# A minibinder at the helical face of erythropoietin

A phenylalanine stands out among the lysines and arginines on one face of human erythropoietin, the hormone that drives red blood cell production. This face is the target for a 74-residue minibinder. Every structure and binding effect described here is computed, not measured.

Target sequence: APPRLICDSRVLERYLLEAKEAENITTGCAEHCSLNENITVPDTKVNFYAWKRMEVGQQAVEVWQGLALLSEAVLRGQALLVNSSQPWEPLQLHVDKAVSGLRSLTTLLRALGAQKEAISPPDAASAAPLRTITADTFRKLFRVYSNFLRGKLKLYTGEACRTGDR

Starting binder: DLIAFFFSEYFGDPDDDDEDELMLIAEWFVEWFIRKGYTDVDQVDPDEAMRRFRISRSQYERIASSFREFLRRQ

Modelled complex:
Amino acid sequence: APPRLICDSRVLERYLLEAKEAENITTGCAEHCSLNENITVPDTKVNFYAWKRMEVGQQAVEVWQGLALLSEAVLRGQALLVNSSQPWEPLQLHVDKAVSGLRSLTTLLRALGAQKEAISPPDAASAAPLRTITADTFRKLFRVYSNFLRGKLKLYTGEACRTGDR
Amino acid sequence: DLIAFFFSEYFGDPDDDDEDELMLIAEWFVEWFIRKGYTDVDQVDPDEAMRRFRISRSQYERIASSFREFLRRQ
Repeated sequence: APPRLICDSRVLERYLLEAKEAENITTGCAEHCSLNENITVPDTKVNFYAWKRMEVGQQAVEVWQGLALLSEAVLRGQALLVNSSQPWEPLQLHVDKAVSGLRSLTTLLRALGAQKEAISPPDAASAAPLRTITADTFRKLFRVYSNFLRGKLKLYTGEACRTGDR
Repeated sequence: DLIAFFFSEYFGDPDDDDEDELMLIAEWFVEWFIRKGYTDVDQVDPDEAMRRFRISRSQYERIASSFREFLRRQ
């Protein structure tokens, strides 16, 4: 069978590097990189010991709902740039890449979730609410993206990939 | 692991936005340290750690210094 792509550490590392590149080009980027509104994003703070003791269903909520919320946030950022009278091409390019990257990551995670009982999206009725914070700059948005990948997503997929092995 | 728990409670300032990334990296560093079977930070090759975690020397020295102090107090 073909290998599960999300389990290849180089795949997640590539998206992480893309997110960091986007953050880097927004450093020192004044008026062009403000969102001019507060956008809700997932809280990326995670204590690894507490994560490992968390119920698998709650871990799934943190990842799946977090990924969805982050995807919505980046799409909102993209829409704000389309409506800008002074677009900055490097930022627009990196936002487009983030939208595409989150879409790809969602597809890859869904493919892993074809092993239904390991990583299926959670039943909303059984989960605690997702913790959120706000972003008001593109720099913060990209930082949240990279931290989500480095933290919760990497933790979740790492465990799912180990338990999914024959 | 209890060592990872104590270090994560010790390292970094969660209220400083500029430290959120490094706090995550430090957690992964401790996981790696334990998995390698190390017991002393001086067993770590700094260049290997810097490449693996994609961090600068100053970032590595900050993680290593803090973790060394944490281990000493245990």

Each trial makes one or more swaps in the parent, the best design so far, and is compared with it.

## The charged edge and the aromatic patch

Trial 1 is p.Asp17Glu + p.Arg54Lys. Binder Asp17, in helix 2, forms a salt bridge with target Lys140, while binder Arg54, in a loop, pairs with target Glu13 and leans on Leu17. The mutant should bind far less avidly than the parent, which stays. The replacements keep those ion pairs and Glu17 adds target Arg139, but binder Asp20 loses target Arg143 and Asn147. These contacts do not readily explain so large a drop, and neither swap can be blamed alone.

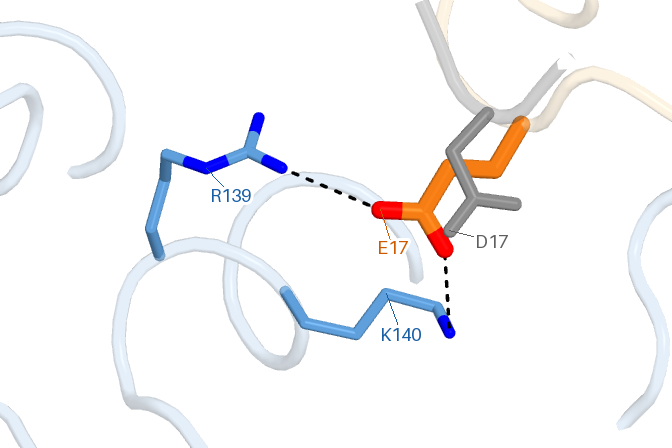
Binder p.Asp17Glu beside target Arg139 and Lys140, with the old side chain gray, the new one orange and target residues blue. Throughout, dashed lines are the polar contacts of just the one model drawn; the discussion ignores those that don't recur across predictions.

Trial 2, p.Phe5Tyr, alters a helix 1 ring that rests on target Tyr49. Set against the parent, its predicted binding is about the same, and it is not kept. The tyrosine also reaches target Asn47, but its hydroxyl apparently adds little.

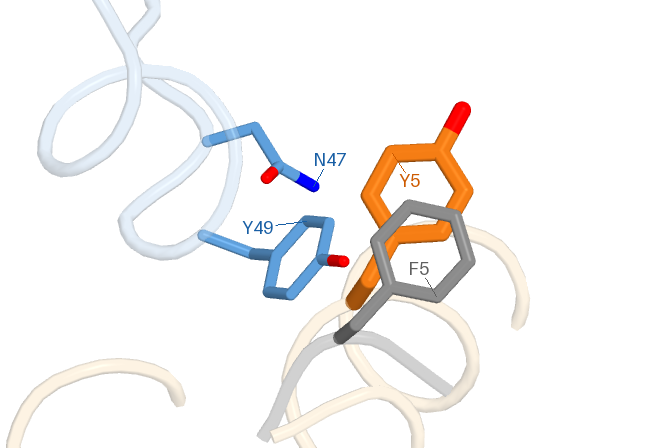
Binder p.Phe5Tyr with target Asn47 and Tyr49.

Trial 3 is p.Glu21Gln, in helix 2. The glutamate pairs with target Lys20 and Arg150, close to the like-charged Glu23. This variant is a weaker predicted binder than the parent and is dropped. Glutamine turns to target Arg143 and hydrogen-bonds with Ser146 and Asn147, probably a poor exchange for salt bridges on so basic a surface.

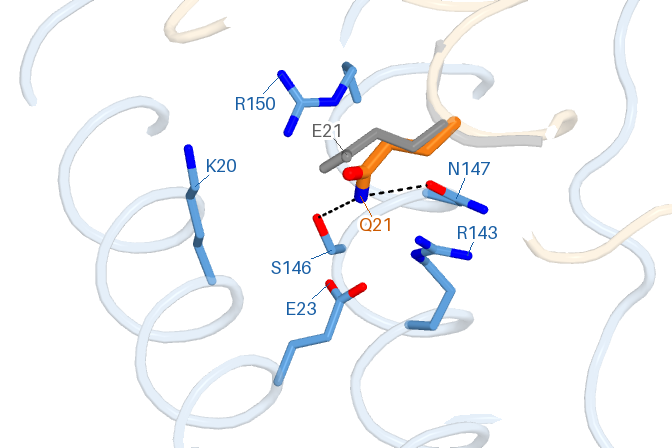
Binder p.Glu21Gln among target Lys20, Glu23, Arg143, Ser146, Asn147 and Arg150.

## Around target Phe48 and its neighbouring loop

Trial 4 is p.Ser8His + p.Glu27Tyr. Binder Ser8, in helix 1, grazes target Asn47, and binder Glu27, in helix 2, lies against target Phe48. With both swaps in place, predicted binding is stronger, and this becomes the parent. His8 still only brushes the target, whereas Tyr27 meets target Phe48, Lys52 and Leu155 and hydrogen-bonds to the lysine. A ring plausibly suits these nonpolar surfaces better than a carboxylate, though neither swap is tested alone.

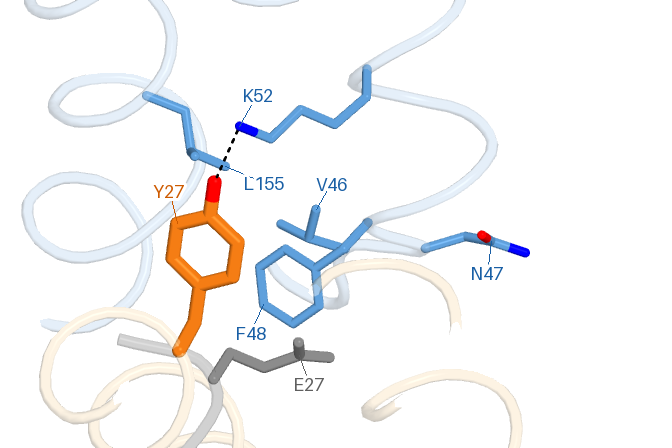
Binder p.Glu27Tyr with target Phe48, Lys52 and Leu155.

Trial 5, p.Asp20Leu, replaces a helix 2 acid that now touches target Lys45. It is predicted neither to help nor to hurt binding, so the parent stands. Leucine contacts target Thr44, Lys45 and Asn147, but binder Tyr27 lets go of target Lys52, perhaps cancelling any gain.

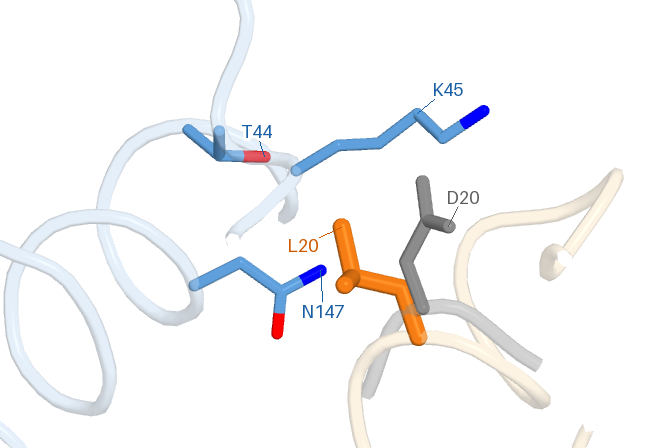
Binder p.Asp20Leu near target Thr44, Lys45 and Asn147.

Trial 6 is p.Phe7Ile, where the helix 1 ring sits against target Phe48. The mutant is expected to bind more avidly than the parent and replaces it. Isoleucine keeps that contact, and binder His8 now settles against target Asn47 and Phe48, hydrogen-bonding to the latter's backbone. The smaller side chain may let helix 1 seat more closely.

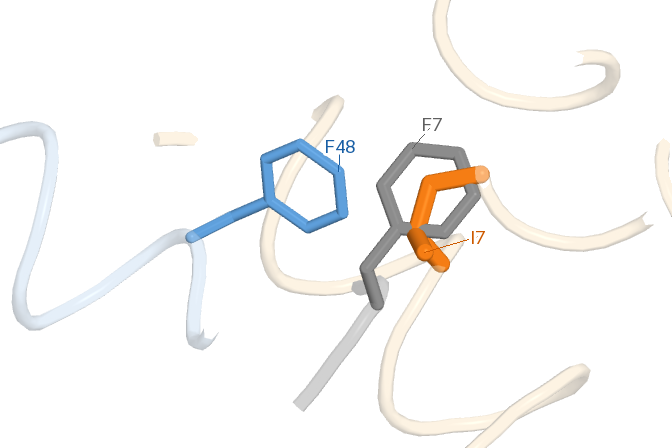
Binder p.Phe7Ile beside target Phe48.

Trial 7 repeats p.Asp20Leu in this new parent, where the aspartate forms a salt bridge with target Lys45. The computed binding is essentially indistinguishable, and the aspartate stays. Leucine again meets target Thr44, Lys45 and Asn147, suggesting that nonpolar contact and charge pairing are roughly interchangeable here.

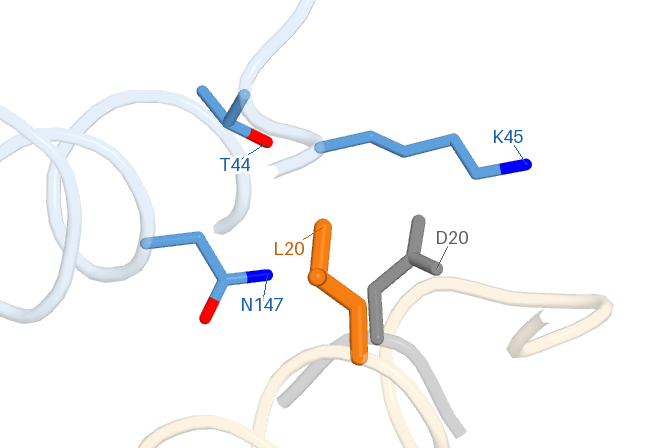
Binder p.Asp20Leu with target Thr44, Lys45 and Asn147.

## Helix 2 along target Arg150

Trial 8, p.Ile25Thr, changes a side chain lying along target Arg150. The variant is modelled as a weaker binder than the parent and is set aside. Threonine scarcely reaches the arginine, and binder Ala4 loses target Phe48. Arginine offers a nonpolar stem as well as a charge, and isoleucine probably covers it better.

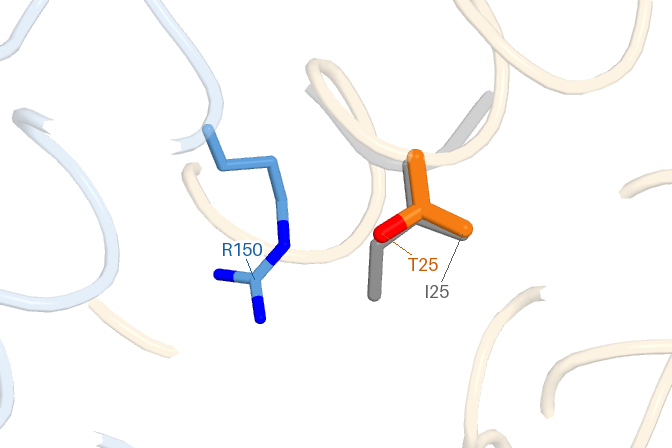
Binder p.Ile25Thr beside target Arg150.

Trial 9 is p.Ile7Val + p.Leu24Asn. Binder Ile7 touches target Phe48, and binder Leu24 nestles against target Asn147, Arg150 and Gly151. With these swaps, predicted binding is far weaker, and the parent is retained. The binder cannot be placed reliably, so there are no new contacts to read. Burying a polar amide in place of leucine could be costly, but the shortening at position 7 may contribute too.

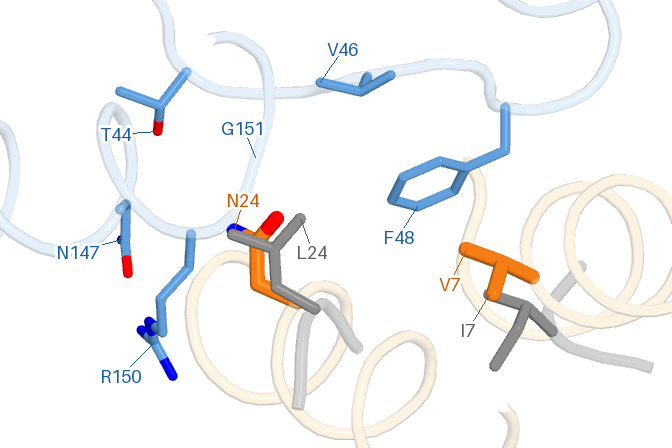
Binder p.Ile7Val + p.Leu24Asn with target Phe48, Asn147, Arg150 and Gly151.

Trial 10 is p.Trp28Tyr. The indole lies across target Lys154 and Leu155 and hydrogen-bonds to the backbone of Arg150. The swap hurts predicted binding, so tryptophan stays. Tyrosine keeps those interactions, although binder Ile25 loses target Arg150. The contacts explain this only partly; the broader indole may simply fit the surface better.

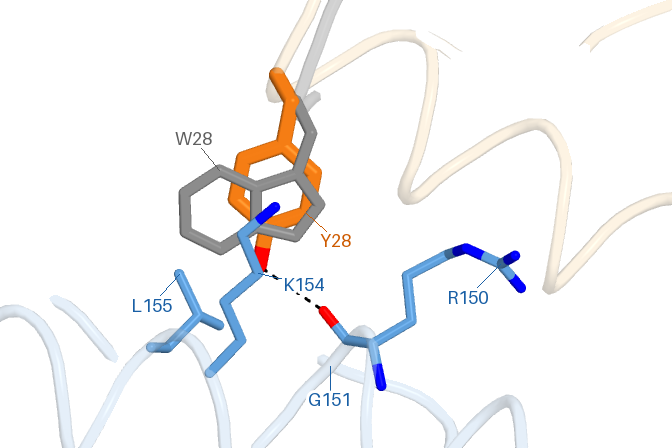
Binder p.Trp28Tyr among target Arg150, Gly151, Lys154 and Leu155.

## Helix 1 and the middle of the site

Trial 11, p.Ala4Val, enlarges a helix 1 residue touching target Phe48 and Tyr49. The mutant is predicted to bind slightly more avidly and becomes the parent. Valine keeps those neighbours and reaches target Lys52, while binder Leu24 gains target Val46. A little extra nonpolar surface probably accounts for the small gain.

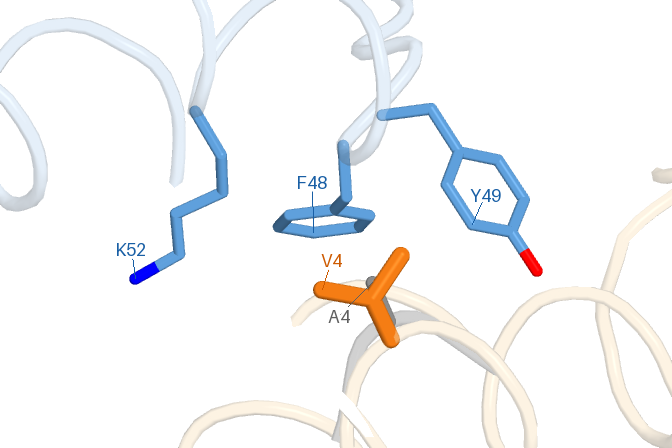
Binder p.Ala4Val with target Phe48, Tyr49 and Lys52.

Trial 12 is p.Leu24Tyr, at the leucine now surrounded by target Val46, Asn147, Arg150 and Gly151. Against the parent, its computed binding is inferior, and it is not kept. Tyrosine hydrogen-bonds to the target backbone at Thr44 and Val46, but binder His8 loses its hold on target Asn47 and Phe48. The ring may be too large to fit without disturbing helix 1.

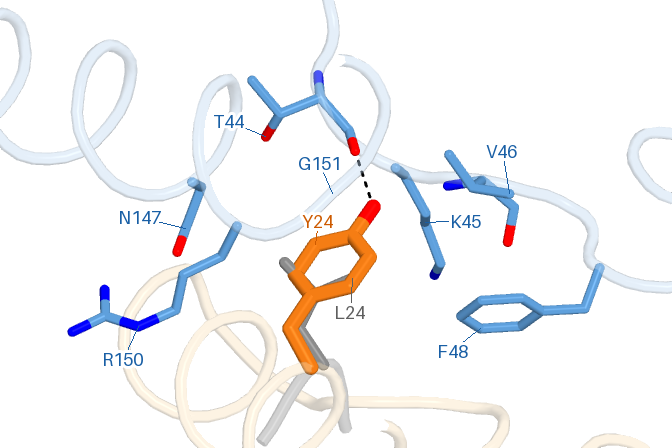
Binder p.Leu24Tyr among target Thr44, Val46, Phe48, Asn147, Arg150 and Gly151.

## The basic and aromatic flanks

Trial 13, p.Asp18Gln, neutralises a helix 2 acid paired with target Arg143. The variant is a weaker predicted binder, leaving the parent unchanged. Glutamine still touches the arginine but cannot form a salt bridge. Binder Asp17 takes up that pairing, apparently without making up for the missing charge.

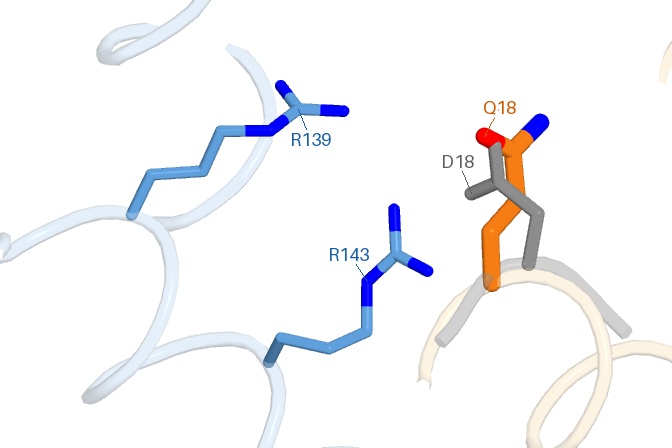
Binder p.Asp18Gln near target Arg139 and Arg143.

Trial 14 is p.Val4Tyr + p.His8Trp. The valine contacts target Phe48, Tyr49 and Lys52, and the histidine lies along target Asn47 to Tyr49, hydrogen-bonded to the Phe48 backbone. With the pair in place, modelled binding is weaker, so the parent stays. Tyr4 retains only target Tyr49, and Trp8 finds no consistent partner. This side of helix 1 may lack room for larger rings, though the two effects cannot be separated.

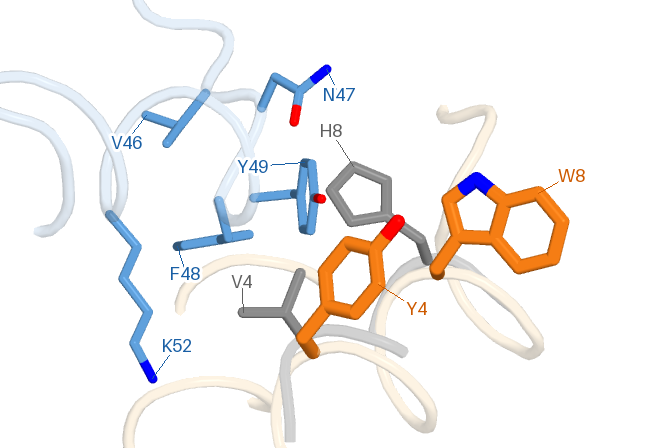
Binder p.Val4Tyr + p.His8Trp with target Asn47, Phe48, Tyr49 and Lys52.

Trial 15 is p.Glu21Tyr + p.Trp28Asp. The glutamate bridges target Lys20 and Arg150, while the tryptophan covers target Lys154 and Leu155 and bonds to the Arg150 backbone. Together the swaps hurt predicted binding greatly and are discarded. Tyr21 lies against target Arg143, and Asp28 pairs with target Arg150 and Lys154 but leaves Leu155. The new salt bridges seem not to replace the old ones and the indole's surface, consistent with the single swaps at these positions.

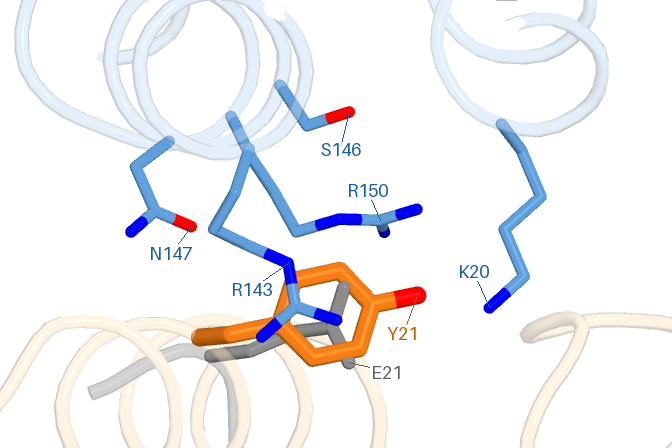
Binder p.Glu21Tyr among target Lys20, Arg143 and Arg150.

## The whole interface

The best design is the parent from trial 11, carrying p.Ala4Val + p.Phe7Ile + p.Ser8His + p.Glu27Tyr. It is predicted to bind far better than the start, and its interface is modelled with confidence.

Final binder: DLIVFFIHEYFGDPDDDDEDELMLIAYWFVEWFIRKGYTDVDQVDPDEAMRRFRISRSQYERIASSFREFLRRQ

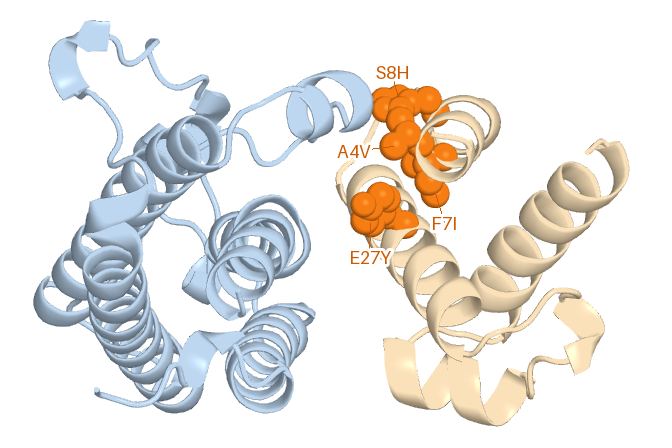
The final complex, with the target pale blue, the binder pale orange and side chains that differ from the start as orange spheres.

The predictions favor a binder that surrounds target Phe48 with well-fitted side chains: compact, branched Val4 and Ile7, together with His8 and Tyr27, whose rings also supply hydrogen bonds. Along target Arg150 to Leu155, they favor the binder's aliphatic Leu24 and Ile25 and the broad indole of Trp28. Beside this core they favor acids, with binder Asp18 facing target Arg143 and binder Glu21 between target Lys20 and Arg150. Binder positions 5 and 20 tolerate the alternatives tried.

They argue against neutralising Asp18 or Glu21, putting smaller, more polar residues at positions 25 and 28, or placing tyrosine at 24. On the less direct evidence of paired swaps, they also discourage asparagine at 24, bulky rings at 4 and 8, and replacing binder Asp17 and Arg54 together, even with their charges preserved.